Variations on a minibinder for a glyoxalase family protein

The target is a glyoxalase family protein from Limimaricola, and the binder is a minibinder of 73 residues. The surface it covers is a patch of strands bordered by loops. Aromatic side chains give the strands a broad, largely nonpolar face, while the loops add two arginines and an aspartate. A binder here must therefore cover rings and also answer charges of both signs. Every structure and every binding outcome described here was computed; none was measured.

Target sequence: MPVPIFRIFDEALARSFYIDFLGFRVKWEHRFAPGRPLYAEIARGGAVLHLTGHNGDASPGAAAYLPVEGLSAFRDALHAKRNPNARPDIETRPWGDEMIVIDPFSNRLRFCEER
Starting design of the binder: SEEEEVRLKRRFLELVLAIVEPRSARDAREARQLIALLDRGEASGMPLELFMRAGAKYFGVSDRVIEEVRREM

Modelled complex:
């Protein structure tokens, strides 16, 4: 199963967005030395992503298609957190319902509940 | 197994250390610190293949180091 690699530029912003807001869990983290860039694997449900602070590991502004179940409940949970910077919503597509969420680094997560 | 992955990560870092030690005091120190973390059971969960590819890039060593470790698998 492919794992998307997203470029990040601020670890505190990434934690706030992916862990605190979206509800991903950290599976593991890695640095080659203190003060060097973070590389991490995060997961939520069936979705797994890598986040990298390393230059050259990934292009900024990537996108990932993330199949999910319970998209309405997920959206409602995000809305209940009352994030002033994000209130994503569900749009109907021929292949299912989709919620696009954009991180602080212009990466796009396309959460889709397929029909 | 997890123990085998730790052994192979350690072997990779030993080969890296041999290359970087005459070349860069900082890289040698960092490689030794990573070996020490492995020896204390504090290694990250990064999978072996990714660890080696990311490490070879980070330390600026040839993929031959990775191939050497693979022969011991």
């Amino acid at each position: 199963m492919p794992v998307p690699i997203f470029r990040i530029f601020d670890e505190a912003l990434a934690r706030s967005f992916y862990i605190d807001f979206l509800g991903f869990r950290v599976k593991w983290e890695h640095r080659f030395a203190p003060g060097r860039p973070l590389y991490a694997e995060i997961a939520r449900g069936g979705a797994v992503l890598h986040l990298t602070g390393h230059n050259g590991d990934a292009s900024p502004g990537a996108a990932a298609y993330l199949p999910v179940e319970g998209l309405s409940a997920f959206r409602d949970a995000l809305h209940a957190k009352r994030n002033p910077n994000a209130r994503p919503d569900i749009e109907t597509r021929p292949w299912g319902d989709e919620m696009i969420v954009i991180d602080p680094f212009s990466n796009r997560l396309r959460f889709c509940e397929e029909r | 197994s997890e123990e085998e992955e730790v052994r192979l990560k350690r072997r990779f870092l030993e080969l890296v250390l041999a290359i970087v030690e005459p070349r860069s005091a900082r890289d040698a120190r960092e490689a030794r610190q990573l070996i020490a973390l492995l020896d204390r059971g504090e290694a990250s969960g990064m999978p072996l293949e990714l660890f080696m590819r990311a490490g070879a890039k980070y330390f600026g060593v040839s993929d031959r180091v990775i191939e050497e470790v693979r022969r011991e698998m």

On the target, W28, H30 and Y39 lie in strands, and F32, A33, R36 and D57 lie in loops. The starting binder met them with two helices and the loop between them. From helix 2, L34 lay against F32, and E30 touched A33 and formed a salt bridge with R36; R26 placed a like charge near that same arginine. In the loop, S44 hydrogen-bonded to H30, M46 covered W28, H30 and Y39, and P47 rested on W28. From helix 3, L50 covered W28 and Y39, F51 met H30, A54 met F32, K57 paired with D57, and Y58 contacted F32 and R36, with a hydrogen bond to the latter. This design was the first reference.

1. Round 1 tested A31V, in helix 2 of the binder. Set against the reference, the variant was predicted to be far inferior in binding, and the reference stayed. A31 had no steady contact with the target, and the model of the variant could not be placed with confidence. The contacts therefore do not explain the loss; valine's extra bulk may have disturbed the helix or its surroundings.

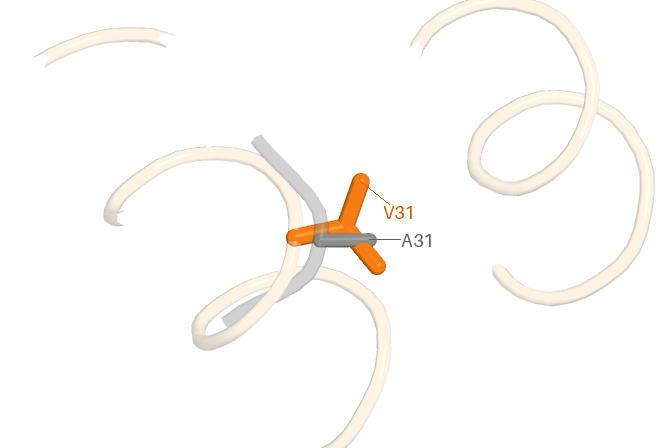
Close-up of A31V, with the old side chain in gray and the new one in orange; no target residue is close enough to be drawn. Each close-up shows one of several predicted models, with close polar atoms joined by dashes; only those that persist from model to model count as bonds in the text.

2. Round 2 combined R26E in helix 2 with P47L in the loop. The variant was annotated as affinity-lowering by prediction, and the reference was kept. Binder R26 had stood near target R36, a like-charge pairing, and P47 had rested on W28. Reversing the charge at position 26 might have been expected to help, yet no reliable arrangement emerged from which to read new contacts. The old ones do not explain the result, and the two substitutions cannot be separated.

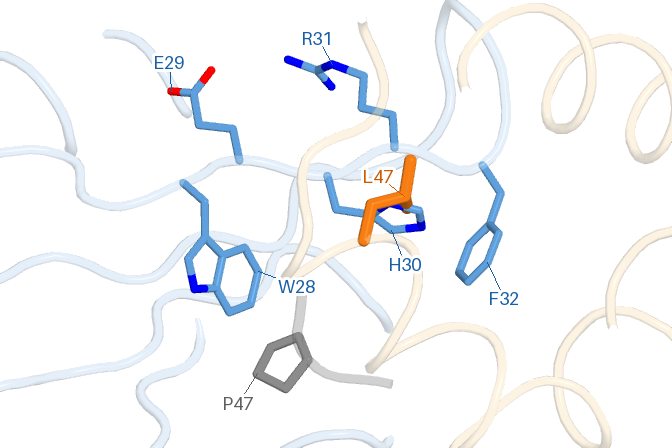
Close-up of P47L, with W28, H30 and F32 among the target residues drawn.

3. Round 3 paired two loop substitutions, S44Y and M46L. The modelled bond with the target was far weaker than in the reference, which remained in place. S44 had hydrogen-bonded to H30, and M46 had spanned W28, H30 and Y39. The variant's own interface could not be modelled dependably. One plausible reason is that the much larger tyrosine did not fit where the small serine had been, but the leucine may share the blame.

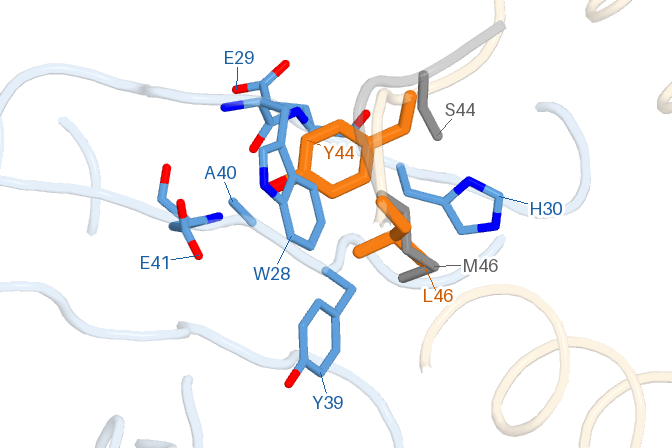
Close-up of S44Y + M46L, with W28, H30 and Y39 among the target residues drawn.

4. Round 4 joined E30G in helix 2 to K57M in helix 3. With both in place, affinity for the target would probably decrease, and by a large margin, so the reference was unchanged. E30 had bridged to R36, and K57 to D57. Neither glycine nor methionine carries a charge, so both salt bridges were necessarily given up, which probably contributed. The share due to each remains unknown.

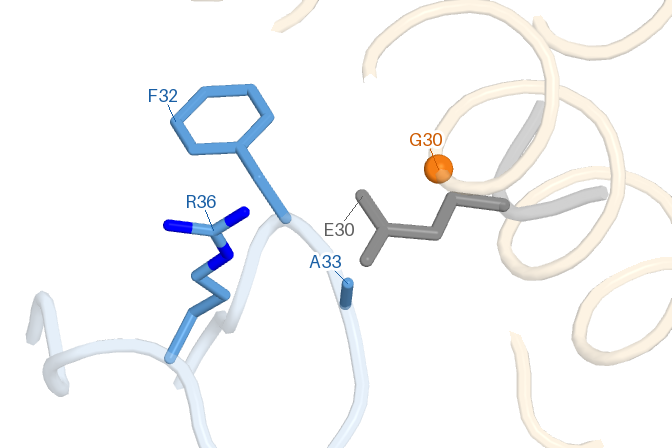
Close-up of E30G, with F32, A33 and R36 of the target drawn.

5. Round 5 changed two neighbors in helix 3, K57V + Y58I. Scored against the target, the variant showed a large predicted loss in affinity, and the reference stood. K57 had paired with D57, while Y58 had covered F32 and hydrogen-bonded to R36. Valine and isoleucine are nonpolar and can replace neither polar interaction, a likely reason for the loss, though the pair cannot be divided.

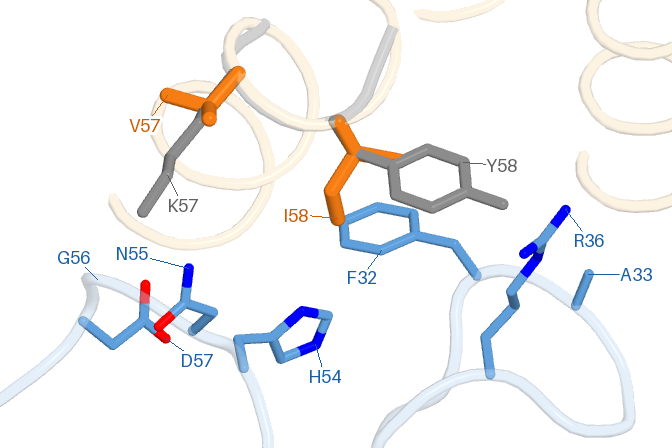
Close-up of K57V + Y58I, with F32, R36 and D57 among the target residues drawn.

6. Round 6 tested L34V in helix 2. Compared with the reference, the variant was predicted to bind less well, and it was not carried forward. L34 had lain against F32 of the target. Valine is also nonpolar but shorter, so it probably covered that ring less fully. The variant's pose was too uncertain to confirm this.

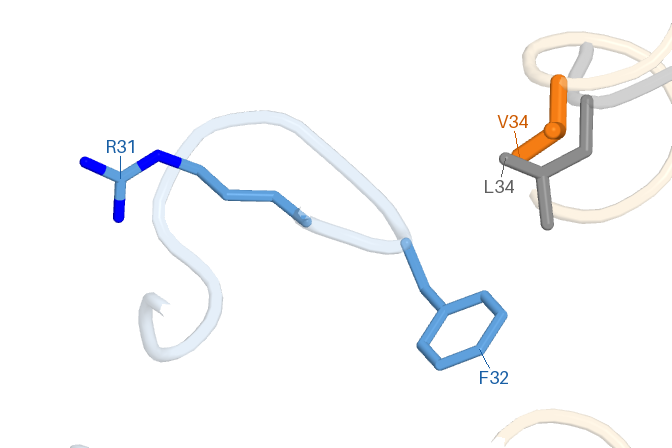
Close-up of L34V, with R31 and F32 of the target drawn.

7. Round 7 tested Y58F in helix 3. By prediction the variant was annotated as strongly affinity-lowering, leaving the reference as it was. The substitution removes only a hydroxyl group and keeps the ring. Y58 had both covered F32 and R36 and hydrogen-bonded to R36; phenylalanine's side chain cannot make that hydrogen bond, which is the likeliest reason for the loss. No trustworthy pose was available to show what else moved.

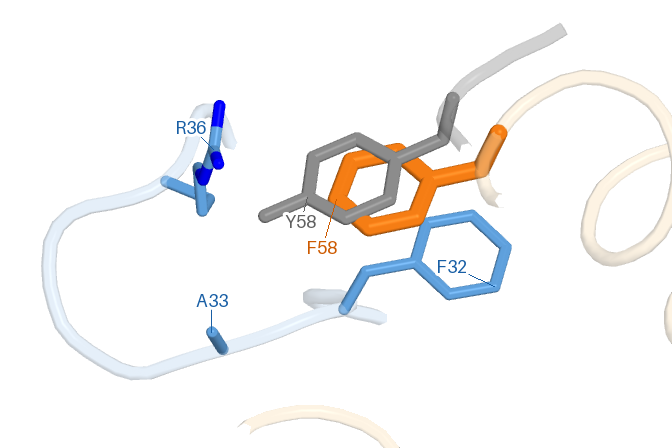
Close-up of Y58F, with F32, A33 and R36 of the target drawn.

8. Round 8 combined G45K in the loop with M73Q at the binder's last residue. The modelled bond with the target was stronger than in the reference, and this variant became the new reference. G45 had made only marginal contact with W28, whereas K45 lay against it; the longer side chain probably covered more of the tryptophan. Residue 73 had no steady contact before or after. That makes G45K the easier change to interpret, but the two were not tested apart.

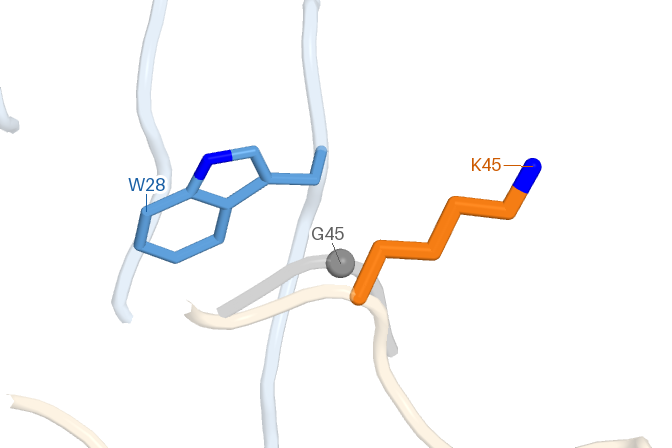
Close-up of G45K, with W28 of the target drawn.

9. Round 9 tested E30Q in helix 2 of the new reference. With this substitution, affinity for the target would probably decrease sharply, and the reference was retained. Glutamine is close to glutamate in size but uncharged, so the salt bridge to R36 disappeared, and only a faint contact with A33 remained. Elsewhere, L50 lost its contact with W28, and Y58 its hydrogen bond to R36. The missing charge is the probable root of the loss.

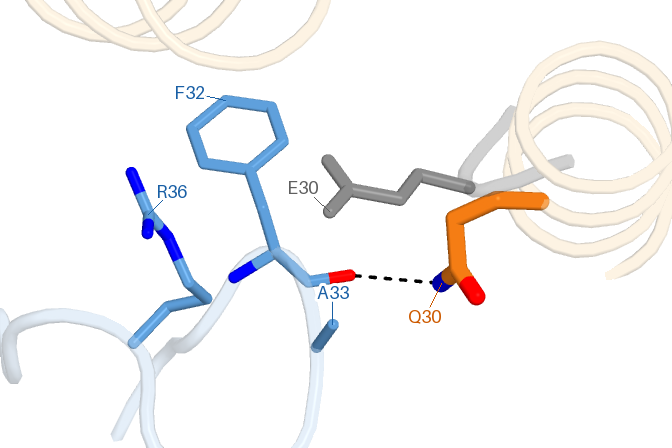
Close-up of E30Q, with F32, A33 and R36 of the target drawn.

10. Round 10 tested R26N, also in helix 2. Scored against the target, it gave a predicted loss in affinity, and the reference did not change. Asparagine removed the like charge facing R36 and left only a slight contact with that residue. Relief of repulsion alone would suggest a gain, so the listed contacts do not account for the outcome.

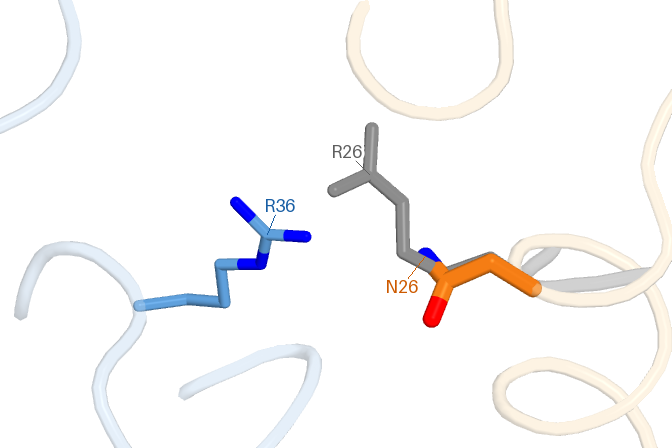
Close-up of R26N, with R36 of the target drawn.

11. Round 11 combined L34D in helix 2 with K45Y in the loop. Measured against the reference only in computation, the variant was far inferior in predicted binding and was set aside. L34 had covered F32, and K45 had lain on W28. Aspartate is small and charged, a poor match for a phenylalanine ring, which may explain much of the loss. The effect of the tyrosine cannot be isolated, and the new pose was unreliable.

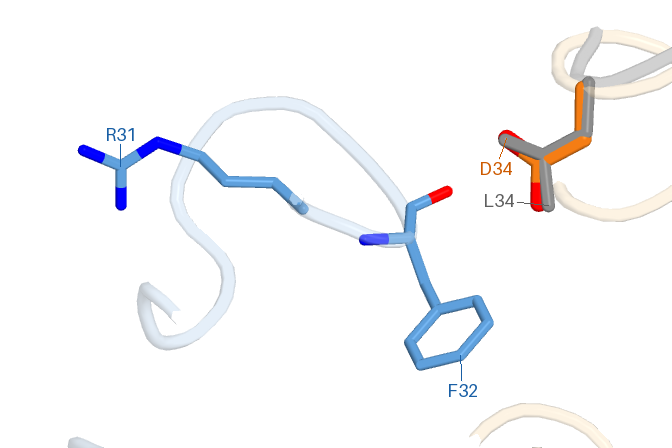
Close-up of L34D, with R31 and F32 of the target drawn.

12. Round 12 tested F51M in helix 3. The variant was annotated, again by prediction, as strongly affinity-lowering, and the reference held. F51 had lain against H30 of the target. Methionine is nonpolar but has no ring, so the loss of an aromatic partner for the histidine is a reasonable inference. The model gave no dependable view of the replacement.

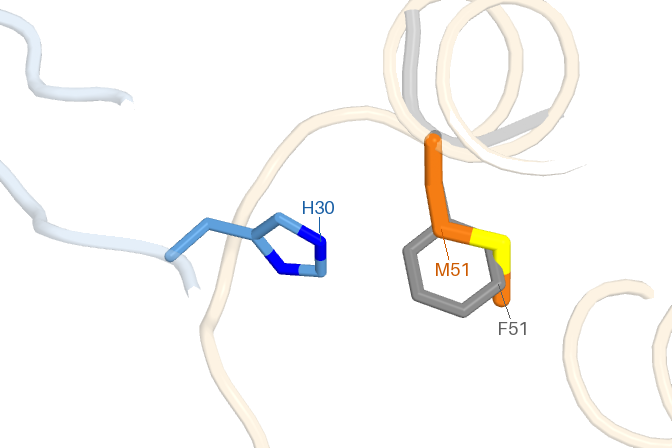
Close-up of F51M, with H30 of the target drawn.

13. Round 13 tested R26F in helix 2. The modelled bond with the target was far weaker than in the reference, which stayed in use. The substitution exchanged a charged side chain near R36 for a large nonpolar one. Phenylalanine may suit this polar, charged neighborhood poorly, but no confident placement was obtained to test the idea.

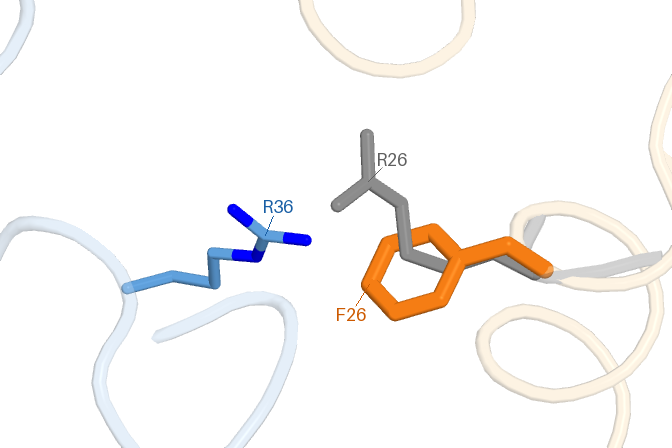
Close-up of R26F, with R36 of the target drawn.

14. Round 14 joined R26V in helix 2 to F51Y in helix 3. With both present, affinity for the target would probably decrease greatly, and the reference was kept. R26 had stood near R36, and F51 against H30. Tyrosine keeps the ring but adds a polar hydroxyl, which may have been unwelcome there. Since valine came with it, the cause stays open, and the pose was not reliable enough to help.

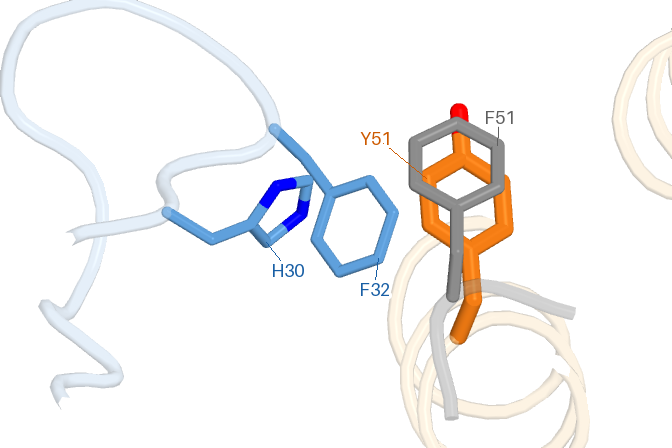
Close-up of F51Y, with H30 and F32 of the target drawn.

15. Round 15 tested A54Q in helix 3. Scored against the target, the variant showed a predicted gain in affinity and became the new reference. A54 had touched only F32. Q54 kept that contact, added one with Y39 and formed a hydrogen bond to D57. A longer, polar side chain could reach more of the surface and satisfy a charged residue, which probably accounts for the gain.

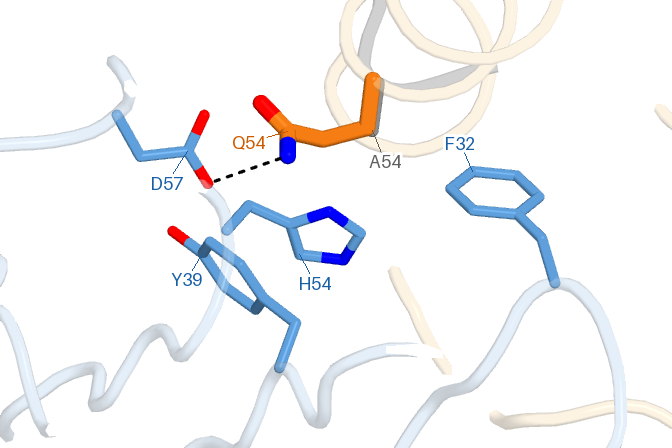
Close-up of A54Q, with F32, Y39 and D57 among the target residues drawn.

16. Round 16 tested A43G, in the loop. Set against the reference, the variant was predicted to be superior in binding, and it replaced the reference. Neither A43 nor G43 had a steady contact with the target, so the contacts do not explain the gain. Glycine's greater flexibility may have let the loop settle better, but that is only a possibility.

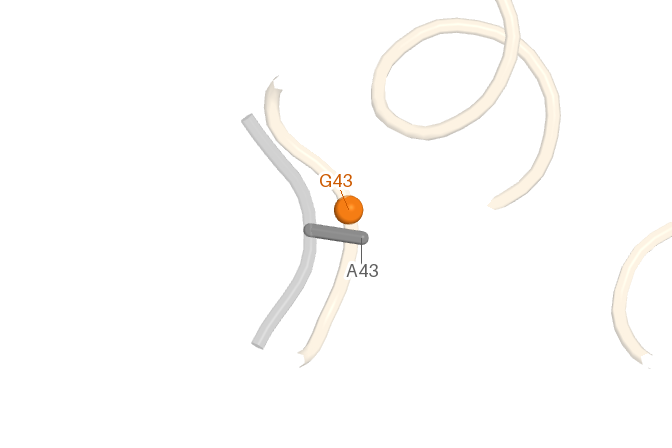
Close-up of A43G; no target residue is close enough to be drawn.

The best design overall was the one from round 16, which carries A43G, G45K, A54Q and M73Q. It was predicted to bind far better than the starting design, with a confidently modelled interface.

Final design of the binder: SEEEEVRLKRRFLELVLAIVEPRSARDAREARQLIALLDRGEGSKMPLELFMRQGAKYFGVSDRVIEEVRREQ

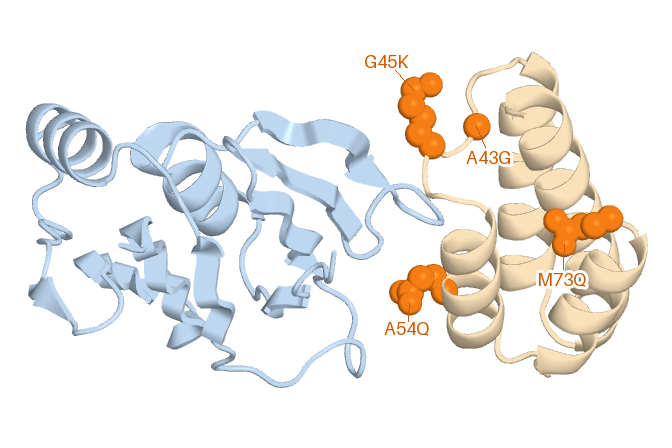
The whole final complex, with the target in pale blue, the binder in pale orange and the side chains that differ from the start as orange spheres.

What this target wants from a binder, so far as the predictions show, is nonpolar cover over its rings and correctly placed polar groups around them. At position 34 they favor leucine against F32: shorter valine did worse alone, and aspartate did worse alongside K45Y. At position 51 they favor phenylalanine against H30; methionine failed alone, while the case against tyrosine is clouded by R26V. M46, P47 and L50 also cover the strand aromatics, but no round tested any of them alone.

Charge matters most clearly at position 30, where glutamate answers R36 and neutral glutamine was much worse. Position 58 favors tyrosine, whose ring and hydroxyl both appear to count. K57 pairs with D57 and, in the final model, its side chain also hydrogen-bonds to the backbone of N55; its replacements failed only in company with other substitutions, so its own worth is likely but unproven. Glutamine at 54 is favored for reaching Y39 and D57, and lysine at 45 for covering W28, though the latter arrived with M73Q.

The predictions advise against removing the charge at 30 or the hydroxyl at 58, and against trimming the nonpolar side chain at 34. They also caution against simple rules. Arginine at 26 faces a like charge, yet asparagine and phenylalanine each did worse alone, as did glutamate and valine in combinations. Positions 31 and 43 touch nothing on the target, yet changes there still shifted the predicted outcome.